Side-chain swaps in a nanobody designed against PaaZ

The target was the bifunctional protein PaaZ, possibly a single domain of it, with the sequence: MVKSASRTITEADIVNFSALTWDHNPLHTNEEFAKTTPHGERIAHGALTFAYSVGLMNMLRRGEGTVIAYAGINVKYTAPVHPGDTIHCVCTVTDKKETKKADRGLIFQKVDVVNQNGVTVVEEECTLMVRRMPAQ

The starting nanobody, numbered sequentially and not by an antibody scheme, was: EVQLVESGGGLVQAGESLRLSCAASGSTDGIDLMGWYRQPPGKQREGVAAIYLNGYLVYAESVKGRFAISKANAKNTVYLQMNSLRPEDTAVYYCKVRHRHRFYWGQGTQVTVSS

Co-folded model of the target and the binder:
Amino acid sequence: MVKSASRTITEADIVNFSALTWDHNPLHTNEEFAKTTPHGERIAHGALTFAYSVGLMNMLRRGEGTVIAYAGINVKYTAPVHPGDTIHCVCTVTDKKETKKADRGLIFQKVDVVNQNGVTVVEEECTLMVRRMPAQ
Amino acid sequence: EVQLVESGGGLVQAGESLRLSCAASGSTDGIDLMGWYRQPPGKQREGVAAIYLNGYLVYAESVKGRFAISKANAKNTVYLQMNSLRPEDTAVYYCKVRHRHRFYWGQGTQVTVSS
Repeated sequence: MVKSASRTITEADIVNFSALTWDHNPLHTNEEFAKTTPHGERIAHGALTFAYSVGLMNMLRRGEGTVIAYAGINVKYTAPVHPGDTIHCVCTVTDKKETKKADRGLIFQKVDVVNQNGVTVVEEECTLMVRRMPAQ
Repeated sequence: EVQLVESGGGLVQAGESLRLSCAASGSTDGIDLMGWYRQPPGKQREGVAAIYLNGYLVYAESVKGRFAISKANAKNTVYLQMNSLRPEDTAVYYCKVRHRHRFYWGQGTQVTVSS
């Protein structure tokens, strides 16, 4: 089990993500509207939180080589994220599998994105294809 | 600081029920959401429901399966419930919270309904 560094999600992050992705849902962009929802203010896109988790995971040091690709990801948004919330990732390798090629393999990971209160806000199941050192 | 209070509202009829509550009080750690709102006759305010600190939830959409929310015994409370009510669920209500990143409120309740 490994933990990433932490990152605070700011209003600016939400504004920039909305602009980058064209997801202008008023829940993320219109404070007067968001105040009328049970959330009480704007919230981050679920996808923003996920995307930021990818960055946090990339900053972790690993013992093996380079990730070649994400072979698949299942993402579940389990609680909203508000401006000012701080997140970090908790990662556990759950399985590893060989492929036909000896220079690569598959790693299965569970990643929980967790906020300042210990609440999981995103659950991820990732399958990564990774480069391995050739045999001796 | 926090505070809050609310309680059980009043009057009723239409398709009846009620409940409400709220409570909270001072400094109550980091809370991290809770809920309700309302207001009508002259209108605005709104919301209606919430919860989190991982019982997630939310609602509105003119109170989905006819309210509910909840929260905890021994905790800092909350509730709501309400059920089939209507004449457009009259209003006031309130509560709210969040806490360290602010909000708060309280000093609501009423309800009414009739017809």

All structures and binding effects described here were computed, and none was measured.

1. The first round swapped L to G at position 53, in the binder's CDR2, and F to W at position 103, in CDR3. L53 had grazed target N117 and V119, while F103 had rested against target G40 and E41. Given these swaps, the binder was predicted to bind worse than the starting design, which remained the reference, the best design so far. The variant could not be placed reliably on the target. Glycine may have loosened the loop, or tryptophan may have been too bulky, but the two effects were not separated.

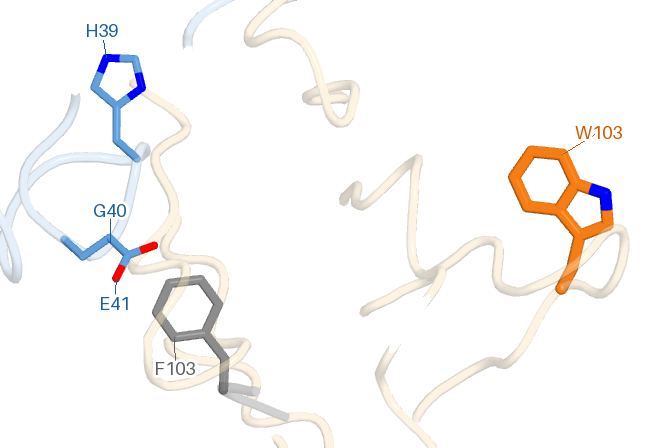
F to W at position 103, overlaid on the earlier pose, with the old side chain gray, the new one orange and target H39, G40 and E41 blue. The close-ups each come from a single predicted structure, whose polar contacts are dashed; the discussion ignores those that don't recur across predictions.

2. This round swapped R to L at positions 98 and 100, both in CDR3. R98 had formed salt bridges with target E41 and D85 and leaned on target H82, whereas R100 had no lasting partner. Relative to the reference, predicted binding improved, and both swaps were carried forward. Neither leucine engaged the target steadily, but the binder shifted. Its Y52 lost a hydrogen bond to target H82 and settled against target T78 and A79, and its N54 reached target T78. Giving up the salt bridges may have let CDR2 seat more favorably.

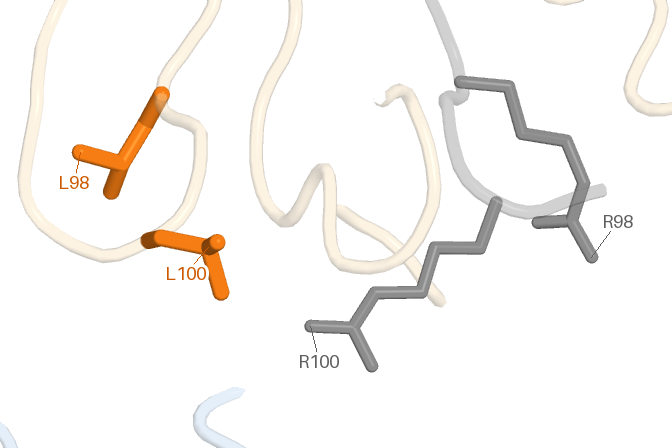
R to L at positions 98 and 100, with the old binder overlaid on the new pose and no target residue near enough to draw.

3. Next came N to R at position 54, in CDR2, where the asparagine had lain against target T78. The swap was predicted to be highly beneficial for binding, and the variant became the reference. R54 kept the contact with T78 and also packed against target E123, forming a salt bridge with it. The long, positive side chain probably reached a carboxylate that the short, neutral asparagine could not.

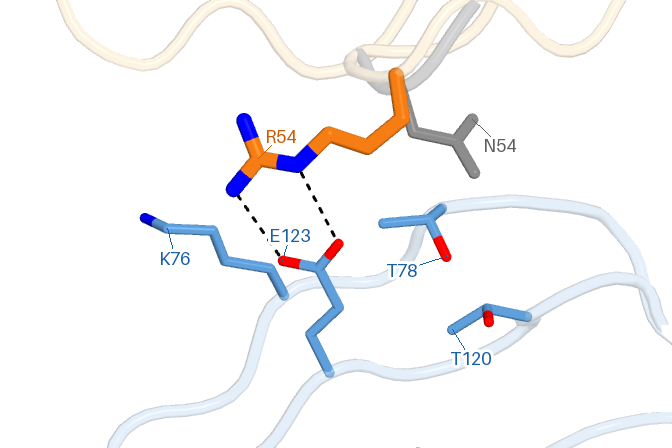
N to R at position 54, beside target K76, T78, T120 and E123.

4. This round combined L to K at position 57, in CDR2, with H to R at position 99 and F to M at position 103, in CDR3. None of the old residues held a stable target contact in the reference. The variant's predicted affinity sank far below that of the reference, and the swaps were dropped. The binder moved, although the new residues also found no regular partners. The contacts did not explain the loss.

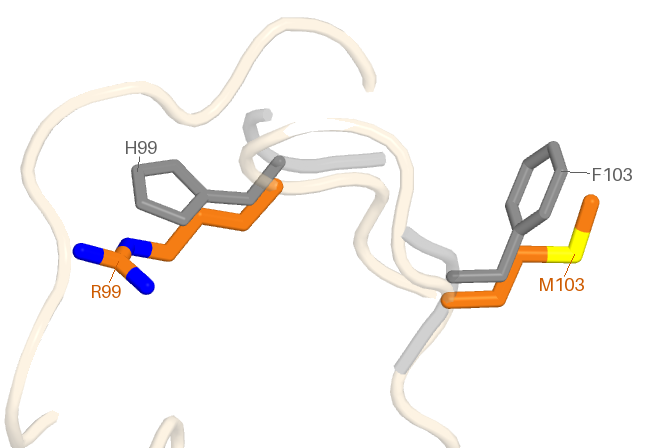
F to M at position 103 and H to R at position 99, with no target residue within drawing range.

5. L to I at position 53 was paired with H to R at position 99. L53 by now rested on target K76, and H99 had no consistent contact. The variant was modelled as a much worse binder than the reference and was set aside. No dependable pose emerged. Isoleucine branches closer to the backbone and arginine adds charge, but neither swap could be blamed individually.

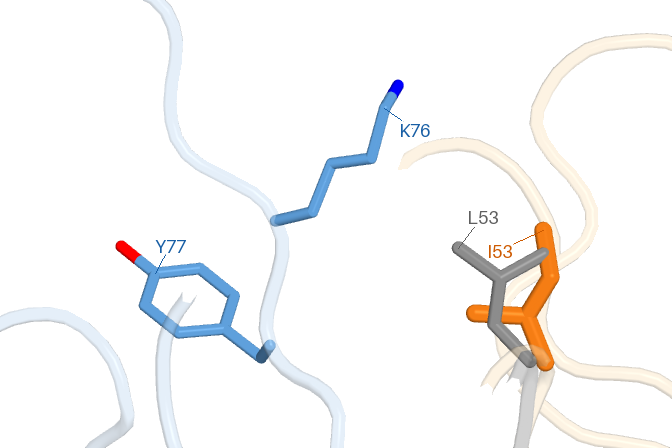
L to I at position 53, overlaid on the earlier pose near target K76 and Y77.

6. L to K at position 57 was then tried alone, at a CDR2 site with no persistent target partner. The change was about neutral for predicted binding and was not kept. Lysine engaged the target no more than leucine had, which probably explained why its charge was tolerated. This swap alone therefore did not reproduce the loss in round 4.

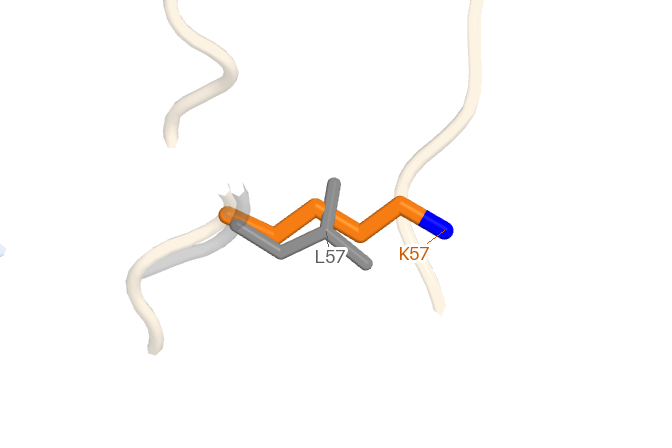
L to K at position 57, with no target residue near enough to draw.

7. This round swapped Y to R at position 52, in CDR2. Y52 had hydrogen-bonded to target H39 and lain across target T78, A79 and P80. With this swap, the binder was expected to bind far worse, so the reference stood. The variant had no trustworthy placement. Arginine can donate hydrogen bonds, but its flexible, charged chain was probably a poor substitute for a flat ring on this largely uncharged patch.

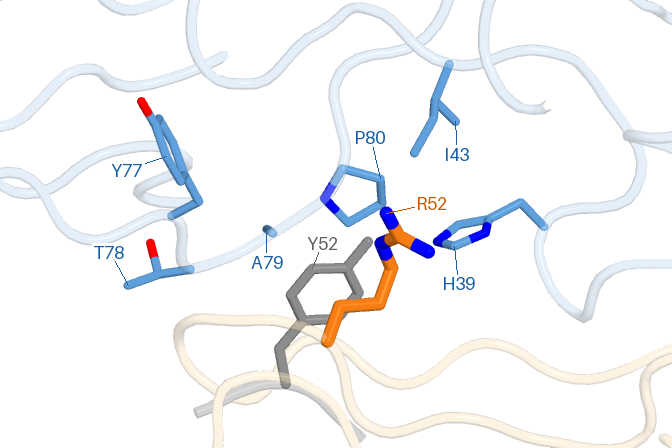
Y to R at position 52, overlaid on the earlier pose among target H39, I43 and Y77 to P80.

8. Y to F at position 52 removed only the hydroxyl from the tyrosine that had bonded to target H39 and covered target T78 to P80. Relative to the reference, computed binding deteriorated sharply, and tyrosine was retained. Although the ring was preserved, no reliable complex was obtained. This suggested that the hydroxyl, probably through its bond to H39, was central to holding CDR2 in place.

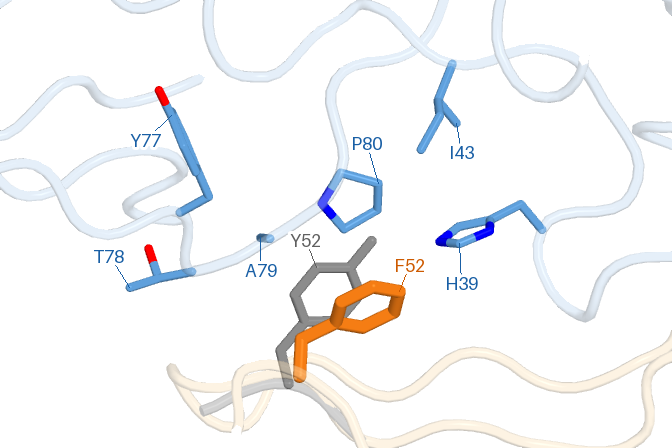
Y to F at position 52, superimposed on the earlier pose with target H39, I43 and Y77 to P80.

9. Y to W at position 52 came with Y to T at position 59, also in CDR2. Y52 had linked target H39 with the T78 to P80 stretch, while Y59 had only brushed target P38. The pair was predicted to be strongly detrimental to binding and was discarded. The pose was uncertain. Tryptophan is larger than tyrosine and lacks its hydroxyl, making position 52 the likelier cause, though a contribution from position 59 could not be excluded.

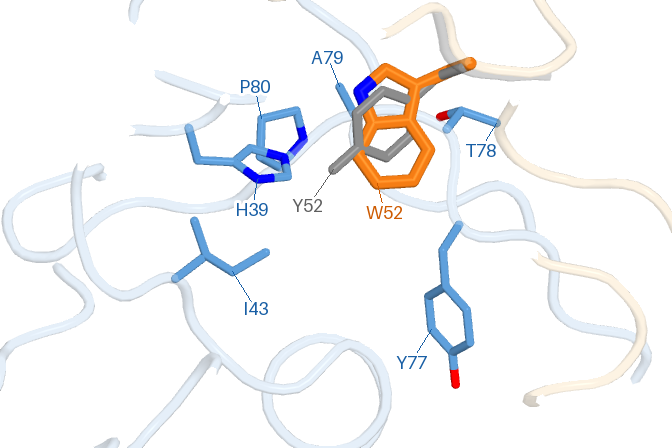
Y to W at position 52, overlaid on the earlier pose beside target H39, I43 and Y77 to P80.

10. This round swapped K to S at position 96, at the base of CDR3, where lysine had made no sustained target contact. The variant's predicted affinity stayed roughly level with the reference, which was left unchanged. S96 likewise had no steady partner, although binder F103 came to rest on target L27. Neither that contact nor the lost charge appeared to matter much.

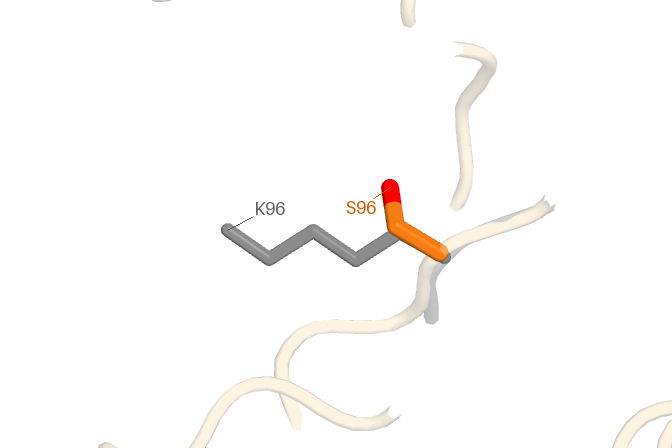
K to S at position 96, with no target residue close enough to show.

11. R to L at position 54 was combined with Y to G at position 56, both in CDR2. R54 had touched target T78 and formed the salt bridge with target E123, and Y56 had covered target A79, P80 and V119. The variant was computed to be a far poorer binder than the reference and was not adopted. It could not be positioned with confidence. Leucine cannot form a salt bridge and glycine has no side chain to pack, so either loss, or both, could have been responsible.

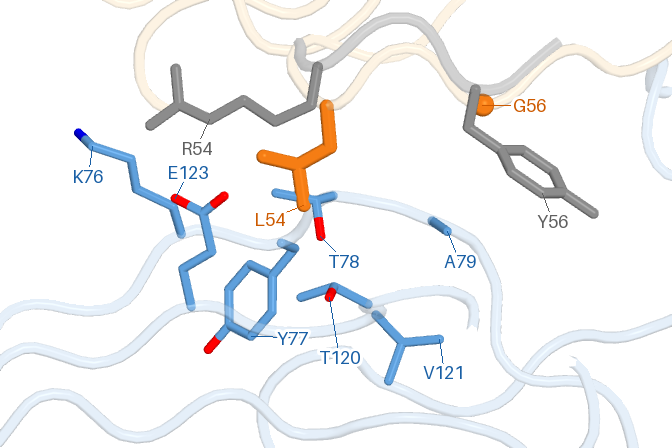
R to L at position 54 and Y to G at position 56, overlaid on the earlier pose near target K76 to A79, T120, V121 and E123.

12. This round swapped Y to F at position 52, L to Q at position 53 and Y to G at position 56. On the target, Y52 had engaged H39 and T78 to P80, L53 had met K76, and Y56 had lain over A79, P80 and V119. The combined change severely hurt predicted binding, and the reference stayed. No credible pose was found. Phenylalanine at position 52 had already caused a large loss alone, so little could be inferred about the other swaps.

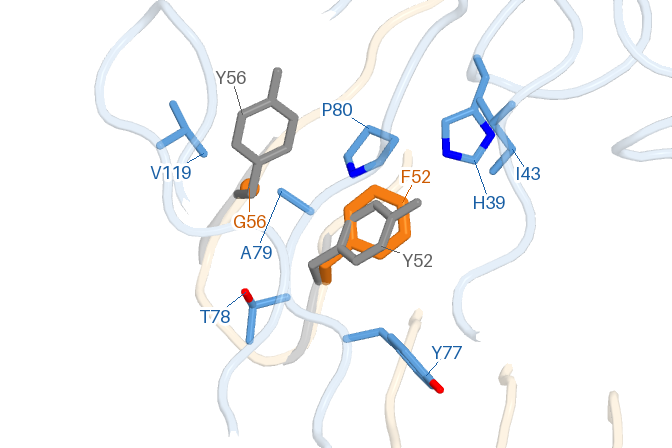
Y to F at position 52 and Y to G at position 56, overlaid on the earlier pose with target H39, I43, Y77 to P80 and V119.

13. Y to H at position 56 altered the ring that had rested on target A79, P80 and V119. Given histidine there, the binder was predicted to bind much worse, and Y56 was kept. The variant's placement was unreliable. A smaller, more polar ring probably covered these nonpolar target side chains less well.

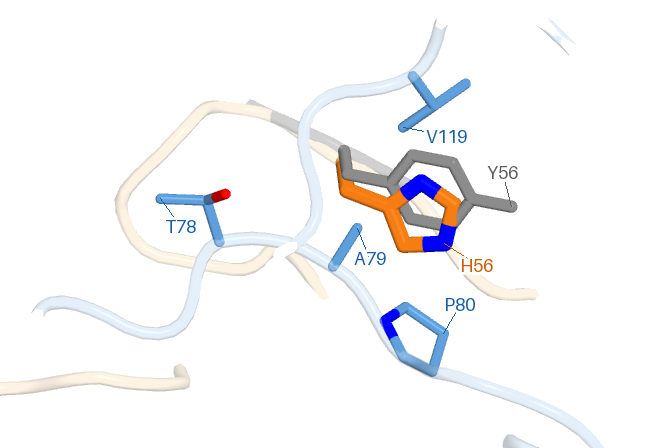
Y to H at position 56, superimposed on the earlier pose beside target T78, A79, P80 and V119.

14. This round brought together L to I at position 53, K to S at position 96 and F to M at position 103. L53 had leaned on target K76, and the two CDR3 residues had no regular partners. Relative to the reference, modelled binding improved, and all three swaps were carried forward. I53 only skimmed target Y77 and T78, S96 and M103 held no stable contacts, and binder Y37 lost its packing against target T37. These contacts did not account for the gain, and no single swap could be credited.

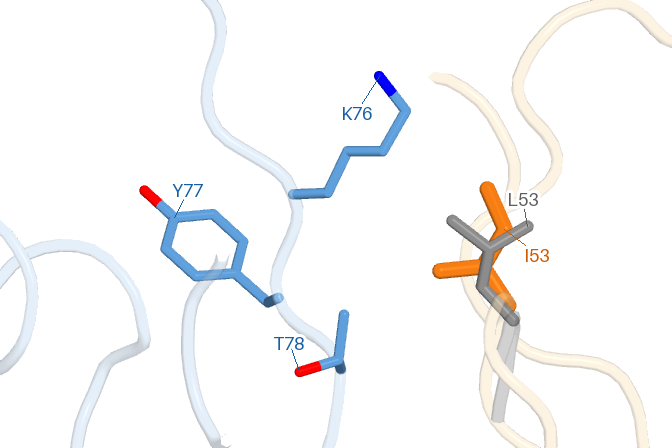
L to I at position 53, beside target K76, Y77 and T78.

15. H to R at position 99 was tried alone on the new reference, in which this CDR3 histidine had no lasting target contact. The swap was predicted to be about neutral for binding and was not retained. R99 found no steady partner either. Its presence in the losses of rounds 4 and 5 thus did not show it to be harmful in itself, though its effect may have depended on the surrounding sequence.

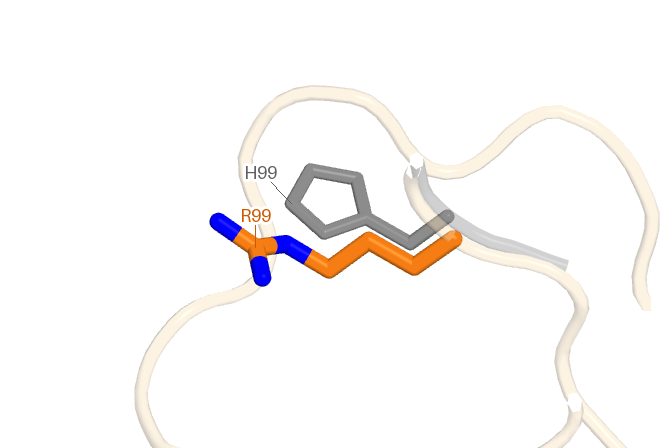
H to R at position 99, with no target residue within drawing range.

16. Y to I at position 52 was paired with R to L at position 54. Y52 had bonded to target H39 and covered target T78 to P80. R54 had touched target T78 and paired with target E123, despite lying near the like charge of target K76. The variant's expected affinity fell far below that of the reference, and both swaps were dropped. No convincing pose remained. The aliphatic replacements could supply neither the hydrogen bond nor the salt bridge, which plausibly explained the loss, though their shares were unknown.

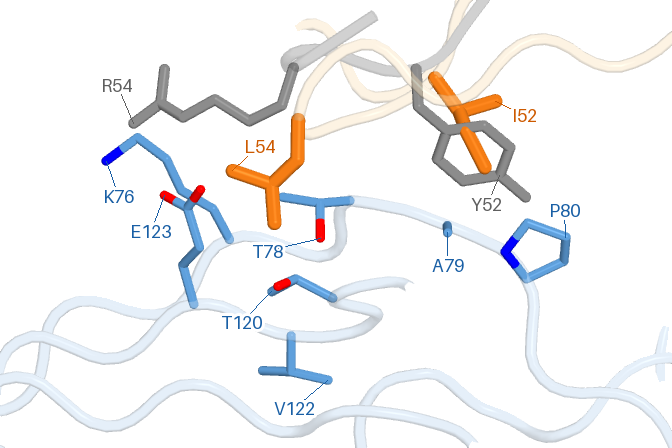
Y to I at position 52 and R to L at position 54, overlaid on the earlier pose near target K76, T78 to P80 and E123.

The best design overall came from round 14 and was predicted to bind far better than the start. It carried I53, R54, S96, L98, L100 and M103, and its sequence was: EVQLVESGGGLVQAGESLRLSCAASGSTDGIDLMGWYRQPPGKQREGVAAIYIRGYLVYAESVKGRFAISKANAKNTVYLQMNSLRPEDTAVYYCSVLHLHRMYWGQGTQVTVSS

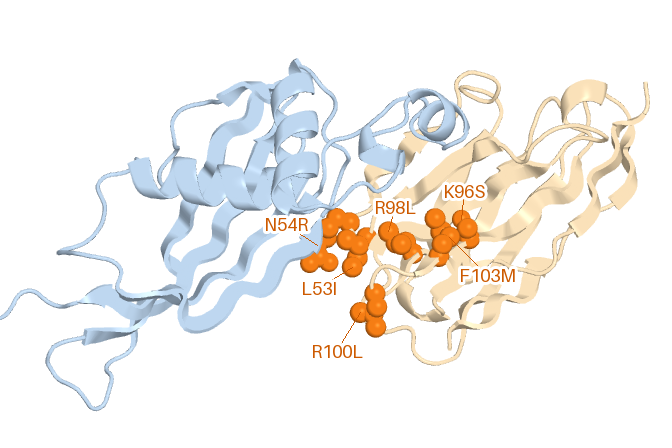
The whole final complex, with the target pale blue, the binder pale orange and the side chains that differ from the start as orange spheres.

In this confidently modelled complex, CDR2 carried most of the interface. The predictions favored tyrosine at binder position 52, bonding to target H39 while covering target T78 to P80, and arginine at position 54, reaching target E123. They also favored tyrosine at position 56, whose broad ring lay over target A79, P80 and V119. Further support came from binder residues that were never varied: Y37, A50 and V58 gathered around target P38, V58 also met target H39 and P80, and G47 formed a backbone hydrogen bond with target T36.

The favored design needed no steady CDR3 contact, and single swaps at binder positions 57, 96 and 99 made little difference. The predictions argued against replacing Y52, even with phenylalanine, against a smaller residue in place of Y56, and against combinations that traded the charge of R54 for leucine.